Researcher: The target is a SnoaL-like domain-containing protein from Pseudomonadota, possibly just one domain of it, and the binder is a 78-residue minibinder.

Target sequence: MIDEDRLSLTAELALQLADYWHDVDTNQGRGTGAFYTEDAVFHGQFASYEGRAKIEQFYAWRAAQGPRVSVHAFTNFRAARSGDDRAEATNFLTLYAADGVKALRSHVPVTISLATDRYRRVDGRWLCEYRRFEHWFESDTPITNPKLDDQA

Starting binder sequence: SERRARRNRLIRILQDLFSEKARAEGAELAKDAKFTRDELIAAIRKADPDISDEDLALALALLDKDDDGNYKPNFPEF

The two are predicted to dock like this:
Amino acid sequence: MIDEDRLSLTAELALQLADYWHDVDTNQGRGTGAFYTEDAVFHGQFASYEGRAKIEQFYAWRAAQGPRVSVHAFTNFRAARSGDDRAEATNFLTLYAADGVKALRSHVPVTISLATDRYRRVDGRWLCEYRRFEHWFESDTPITNPKLDDQA
Amino acid sequence: SERRARRNRLIRILQDLFSEKARAEGAELAKDAKFTRDELIAAIRKADPDISDEDLALALALLDKDDDGNYKPNFPEF
């Protein structure tokens, strides 16, 4: 039996996540801050960004590195309440990304990660307070993030 | 370029070392593992016995250090 509250929550959070990755992939992440609580944390496999301001700084840094094509494709989205004003979601995130201008040659995904998100309801809205990516697959594709091509 | 390929190779070595260290310590993510300087140098030399002193110095420079002098990764995922 489908719980209508869980169905509604799942639809809302999946739409929000789609809007988030759409902003990252088509708008250089300029709108990403609106999705987070002020004290949100973002944990990647090899780096963390603590606080909304640090997350925004990361995306601004990413945008400043030059043209980049990315597609953050999520699948198997699951969400549930974990308290009155708390919710959790998971999905598998498949990342395609490379420096340059579309359309680029196809490649294997850079990573496939288990993504875990925790949300807090703030002023009637679900905001992400915790986002974690654990790599389940990594490619041997050269790192495409321009950080490694800087002038040091 | 050759410089980019060199750095990519070093980053891959470091990613593998931190992933293995995290597994050994029971940590879930590589970012939560750390090495002392001596542990890290030994691990790098085991992974690449022919590493030059210049590449070893570069590998250490690619990492963050905590207040105790331990090395931690800081590699953006995107």

Where does the binder sit?

Modeller: Around the target's Q45–F46 loop. Binder residues 28–31 meet that loop and the neighbouring strands, the binder's tail reaches the target's aromatic F42 and F58, and its first helix lies along the target's C-terminal stretch. Every structure and binding effect here is a computer prediction, not a measurement.

Researcher: What does E77K do in the binder's tail?

Modeller: It is predicted to be very harmful. E77 rests against the target's G44 and Q45 and hydrogen-bonds to the Q45 backbone. With lysine, no reliable binding arrangement emerges, which suggests that a positive charge fits poorly here. We keep the starting design.

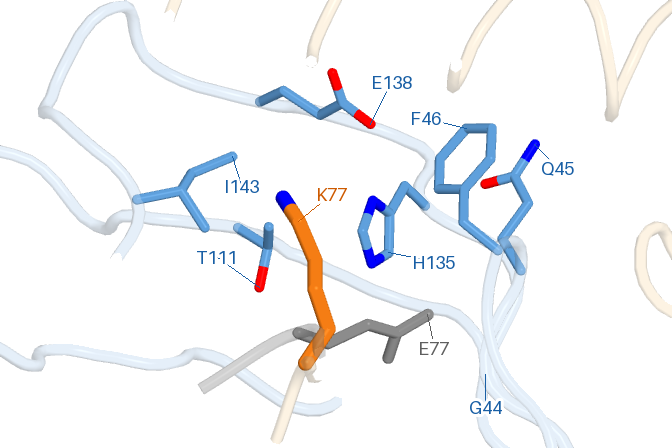
E77K near the target's G44, Q45 and F46, with the old side chain gray, the new one orange and target residues blue. Dashes in these pictures mark polar contacts in a single prediction; the discussion ignores those that don't recur across predictions.

Researcher: And Q15K, in the first helix?

Modeller: Predicted binding is stronger. Glutamine and lysine both lie against the target's F46, and lysine's long hydrocarbon stem suits an aromatic face. Elsewhere, the binder's D64 gains a salt bridge to the target's K147, so the benefit may be partly indirect. This becomes the working design.

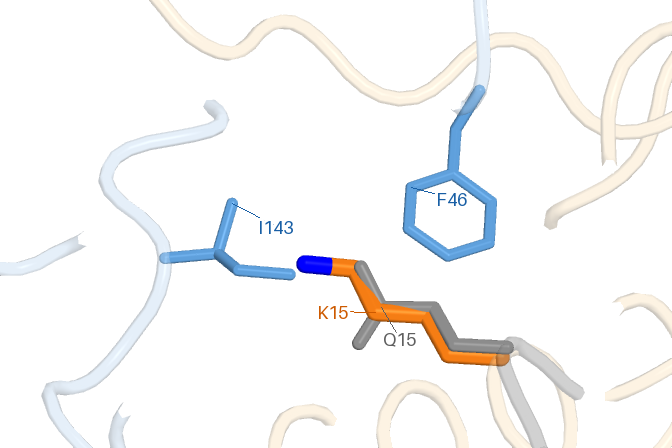
Q15K beside the target's F46 and I143.

Researcher: What about E77K on this background?

Modeller: Computed binding again goes down sharply. Here E77 contacts the target's F46 and H135, and the lysine version cannot be placed with confidence. With the same result on both backgrounds, charge reversal is a plausible cause.

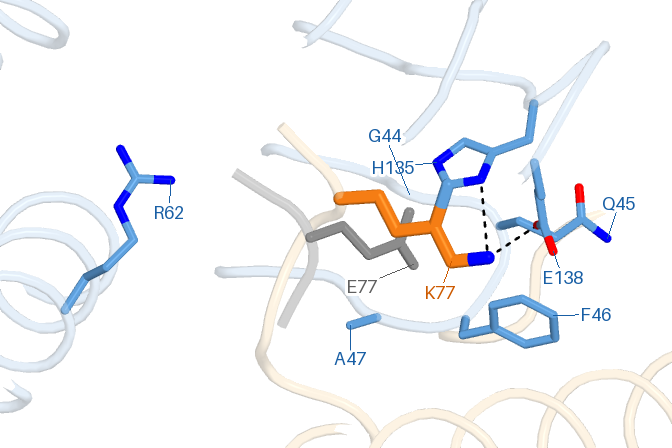
E77K with the target's F46, R62 and H135.

Researcher: Suppose we combine R4K in the first helix with E77D.

Modeller: The pair is predicted to be harmless, with no real gain. Neither residue at position 4 holds onto the target. The shorter D77 keeps its negative charge and its contact with the target's H135, but leaves F46. The binder's F78 trades the target's F133 for Y49, and its R12 loses a salt bridge to D140. The working design stays.

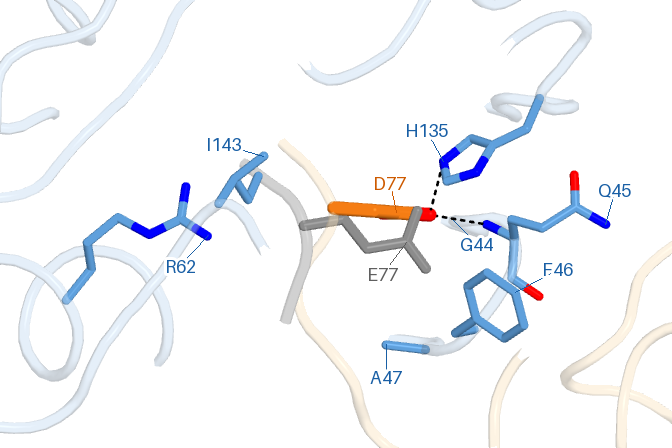
E77D near the target's F46 and H135.

Researcher: How do R7H and K15N fare, both in the first helix?

Modeller: The modelled interaction gets much weaker. R7 leans on the target's L148 and K15 on its F46, and the new design has no dependable placement. Both replacements shorten a long, positive side chain and remove most or all of its charge. Either could be responsible.

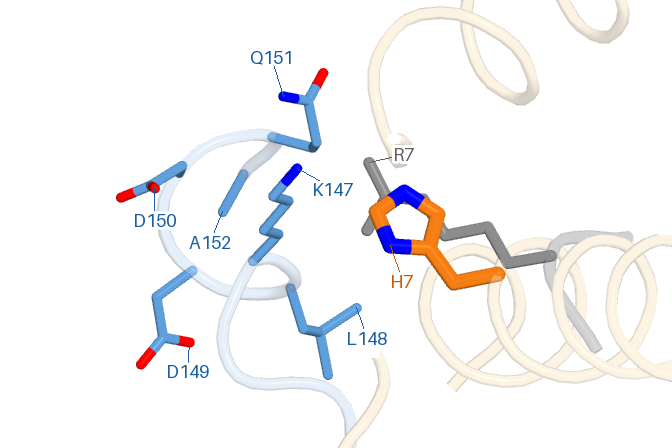
R7H beside the target's L148 and D149.

Researcher: What happens with N74D and P76F in the tail?

Modeller: They are predicted to diminish binding. D74 keeps the backbone hydrogen bond to the target's F46 and adds one from its backbone to N145. P76 touches the target's F58, W61 and N145, whereas F76 touches F42, A47, Y49 and F58. These contacts don't explain the decline, though losing proline's rigidity might. Both replacements are dropped.

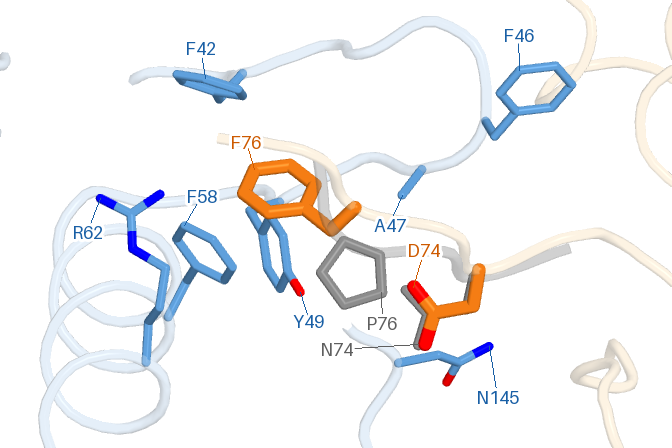
N74D and P76F among the target's F42, F46, Y49 and F58.

Researcher: And E77R with F78L, at the tip of the tail?

Modeller: Predicted binding is far weaker, and the position of the binder becomes uncertain. F78 normally nestles among the target's F42, G44, F58 and F133, its backbone hydrogen-bonding to R62 and R68. Leucine may fill that aromatic pocket poorly, but arginine also reverses the charge at 77, so I can't separate the effects.

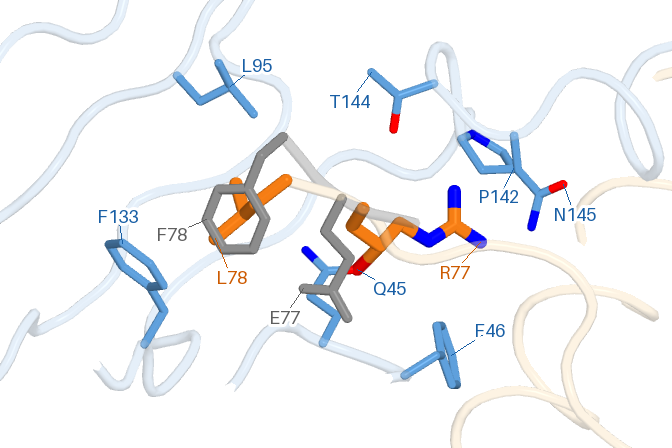
E77R and F78L with the target's F46, L95 and F133.

Researcher: What about R12K in the first helix, with E28F in the following loop?

Modeller: That is predicted to be very harmful. The binder's R12 forms a salt bridge with the target's D140, and its E28 forms one with R132. The new design yields no trustworthy complex. Lysine could in principle still pair with an acid, whereas phenylalanine cannot offer arginine an opposite charge. That makes E28F the likelier cause, though it isn't isolated.

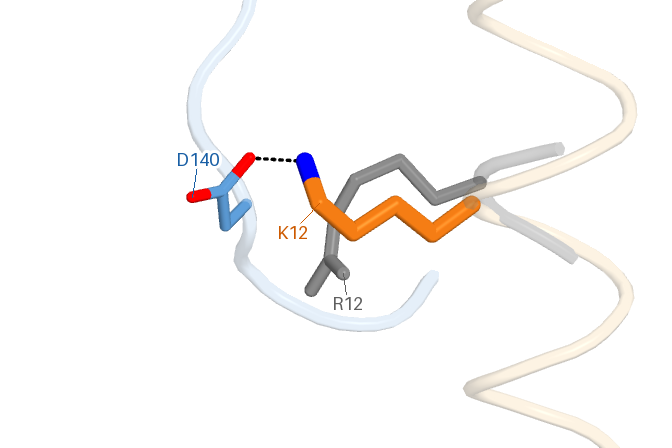
R12K beside the target's D140.

Researcher: How does K31A, in that same loop, do with E77D?

Modeller: Computed binding goes up. A31 gives up lysine's hydrogen bonds to the target's H43 and S48, but keeps the backbone bond to Q45 and the contacts with F46 and A47. The binder's L29 and D32 now reach H43, perhaps using the freed space, and its N74 hydrogen-bonds to Y49. D77 stays on the target's H135, while the binder's F78 loses its bond to R68. E77D brought no gain alongside R4K, which hints at K31A without proving it. Both replacements enter the working design.

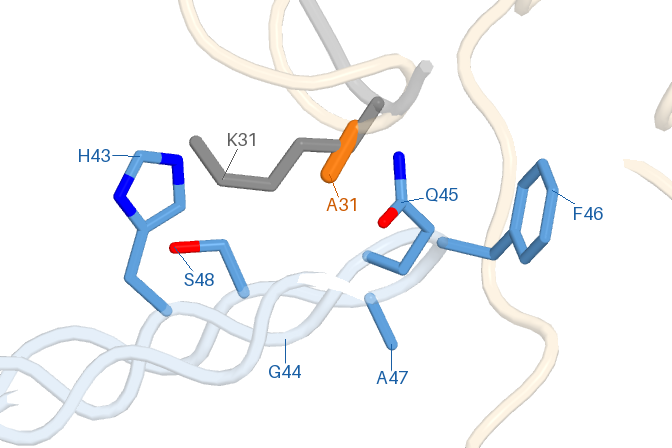
K31A beside the target's H43, Q45, F46 and S48.

Researcher: What do R3V and S19K do in the first helix?

Modeller: Predicted binding is essentially unchanged. R3 only grazes the target's D150 and Q151, and valine makes no lasting contact. K19 lies against the target's F46, which serine scarcely reached, and forms a salt bridge with E138. Meanwhile the binder's P76 leaves the target's A47. An added salt bridge is no guarantee of a better design, and neither replacement is kept.

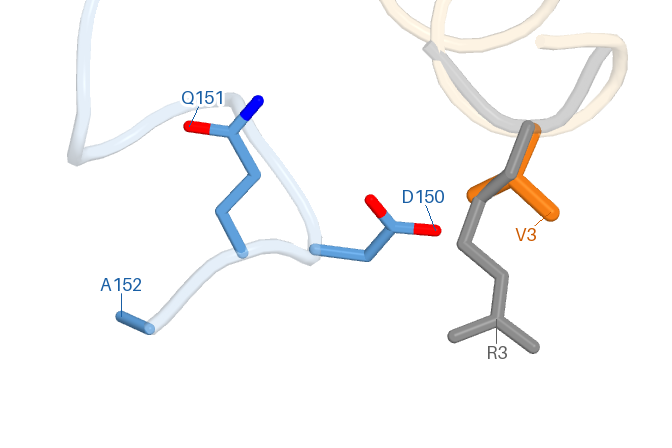
R3V near the target's D150, Q151 and A152.

Researcher: And L63Y, in a loop, with N74S?

Modeller: The modelled interaction gets much weaker. Both positions keep their backbone hydrogen bonds, 63 to the target's K147 and 74 to its F46. Serine, however, loses asparagine's bond to the target's Y49, probably because it is shorter. New contacts from the binder's N8 to P142 and from its L62 to K147 don't compensate. The contacts only partly explain so large a drop.

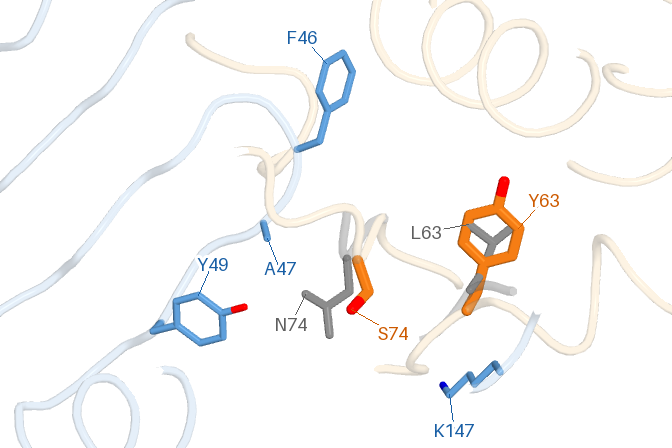
L63Y and N74S with the target's F46, Y49 and K147.

Researcher: What if we pair E28K with D77E?

Modeller: They are predicted to be harmful. K28 loses the salt bridge to the target's R132 and only brushes it and Q45, as one might expect between positive side chains. The longer E77 keeps the target's H135 and adds I143, but comes close to the negative E138. Repulsion could contribute at either position, so the working design stands.

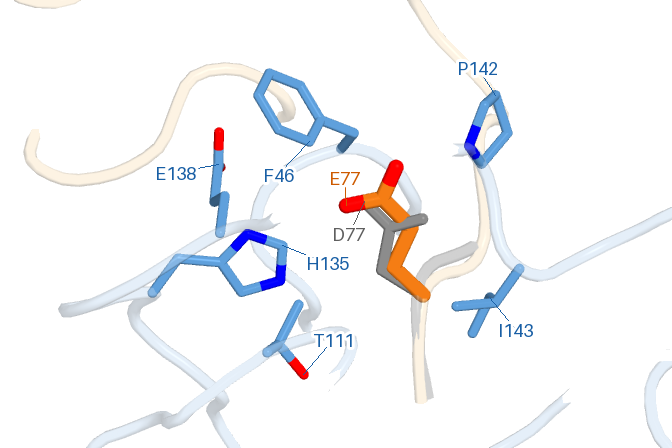
D77E near the target's H135, E138 and I143.

Researcher: How about D77R with F78I?

Modeller: Predicted binding is weaker. R77 leaves the target's H135 and just skims L95 and T111. I78 loses phenylalanine's contacts with the target's F42, Y49, F58 and F133, and has only glancing ones with R62, R68 and L95. The tail seems to have slipped from its pocket, and a new salt bridge from the binder's K15 to E138 doesn't make up for it.

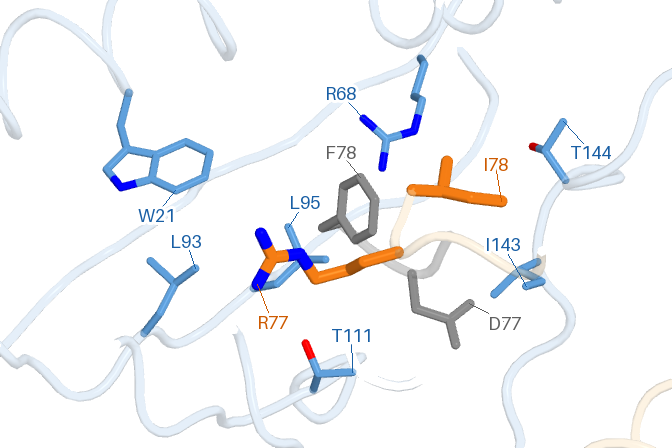
D77R and F78I near the target's R68, L95 and T111, with the old binder laid onto the new pose.

Researcher: What comes of R4K together with E28D?

Modeller: The pair is predicted to boost binding. Position 4 stays peripheral, brushing the target's D99 instead of D150. D28 preserves the salt bridge with the target's R132 and also settles against H43. The shorter acid may fit between those residues better, although the replacements aren't tested separately. Both join the working design.

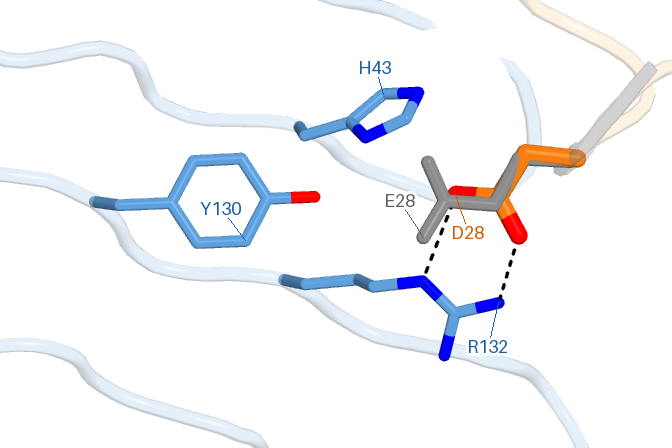
E28D with the target's H43, Y130 and R132.

Researcher: And K65E, in the binder's first strand?

Modeller: It is predicted to be harmless, but no help. Neither side chain makes a persistent contact with the target, which probably explains why reversing this charge matters so little. The binder's R7 gains a salt bridge to the target's D149, without apparent benefit. We keep K65.

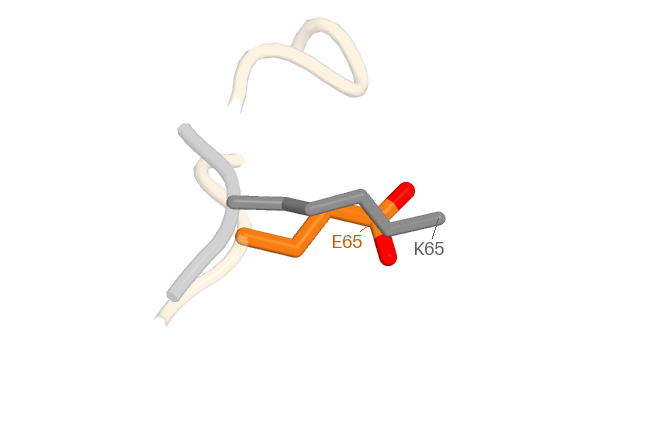
K65E, with no target residue close enough to be drawn.

Researcher: What about K15Q with D64A, in that strand?

Modeller: Computed binding goes down. Q15 still lies on the target's F46, but alanine cannot keep D64's salt bridge to the target's K147. This undoes both the earlier helpful replacement and the bridge that came with it, so either loss may count. Neither replacement is carried forward.

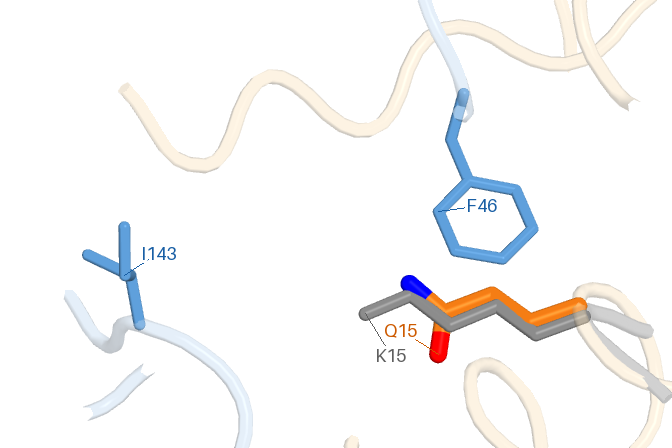
K15Q beside the target's F46 and I143.

Researcher: And K15L with D32Y, in the loop after the first helix?

Modeller: Predicted binding is far weaker, with no convincing arrangement of the complex. K15 rests on the target's F46, and D32 hydrogen-bonds to its H43. Leucine could suit an aromatic face but removes a charge, while tyrosine puts a bulky ring where a small acid fitted. Either may be at fault.

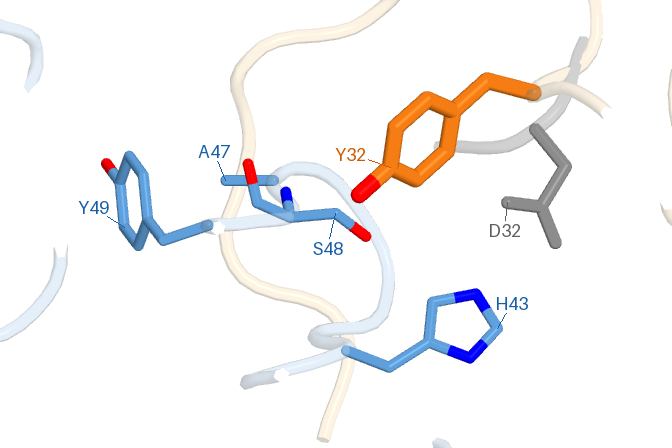
D32Y near the target's H43, A47, S48 and Y49, with the variant laid onto the earlier design's pose.

Researcher: Which design is best overall?

Modeller: The one carrying R4K, Q15K, E28D, K31A and E77D. Its predicted binding is much stronger than the start's, and its interface is modelled with confidence.

Final binder sequence: SERKARRNRLIRILKDLFSEKARAEGADLAADAKFTRDELIAAIRKADPDISDEDLALALALLDKDDDGNYKPNFPDF

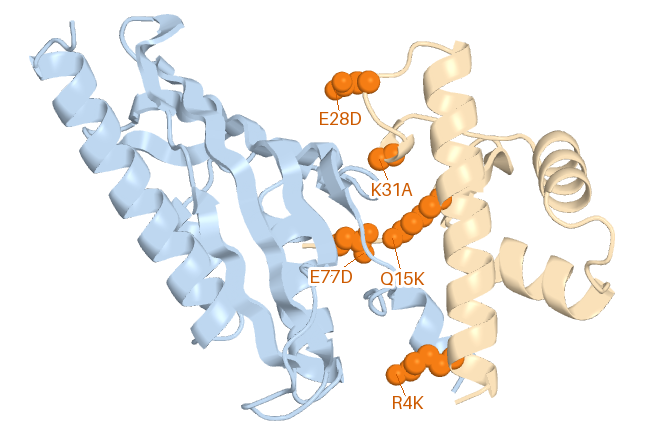
The whole final complex, with the target pale blue, the binder pale orange and side chains that differ from the start as orange spheres.

Researcher: So what does this target want from a binder?

Modeller: The predictions favor gripping the target's Q45–F46 loop through backbone hydrogen bonds from binder positions 30, 31, 74 and 75. Around that grip, they favor lysine at 15 against F46, a small residue at 31, aspartate at 32 for H43, and asparagine at 74 for Y49. In the tail they prefer proline at 76, a short acid at 77 beside H135, and phenylalanine at 78 among the target's F42, Y49 and F58. Opposite charges complete the interface, with the binder's D28, R12 and D64 facing the target's R132, D140 and K147.

They argue most clearly against lysine at 77. Designs also fare worse with arginine there, without the acid at 28 or the ring at 78, or with a bulky residue at 32, though those lessons come from paired replacements. Peripheral binder positions such as 3, 4 and 65 appear tolerant of change.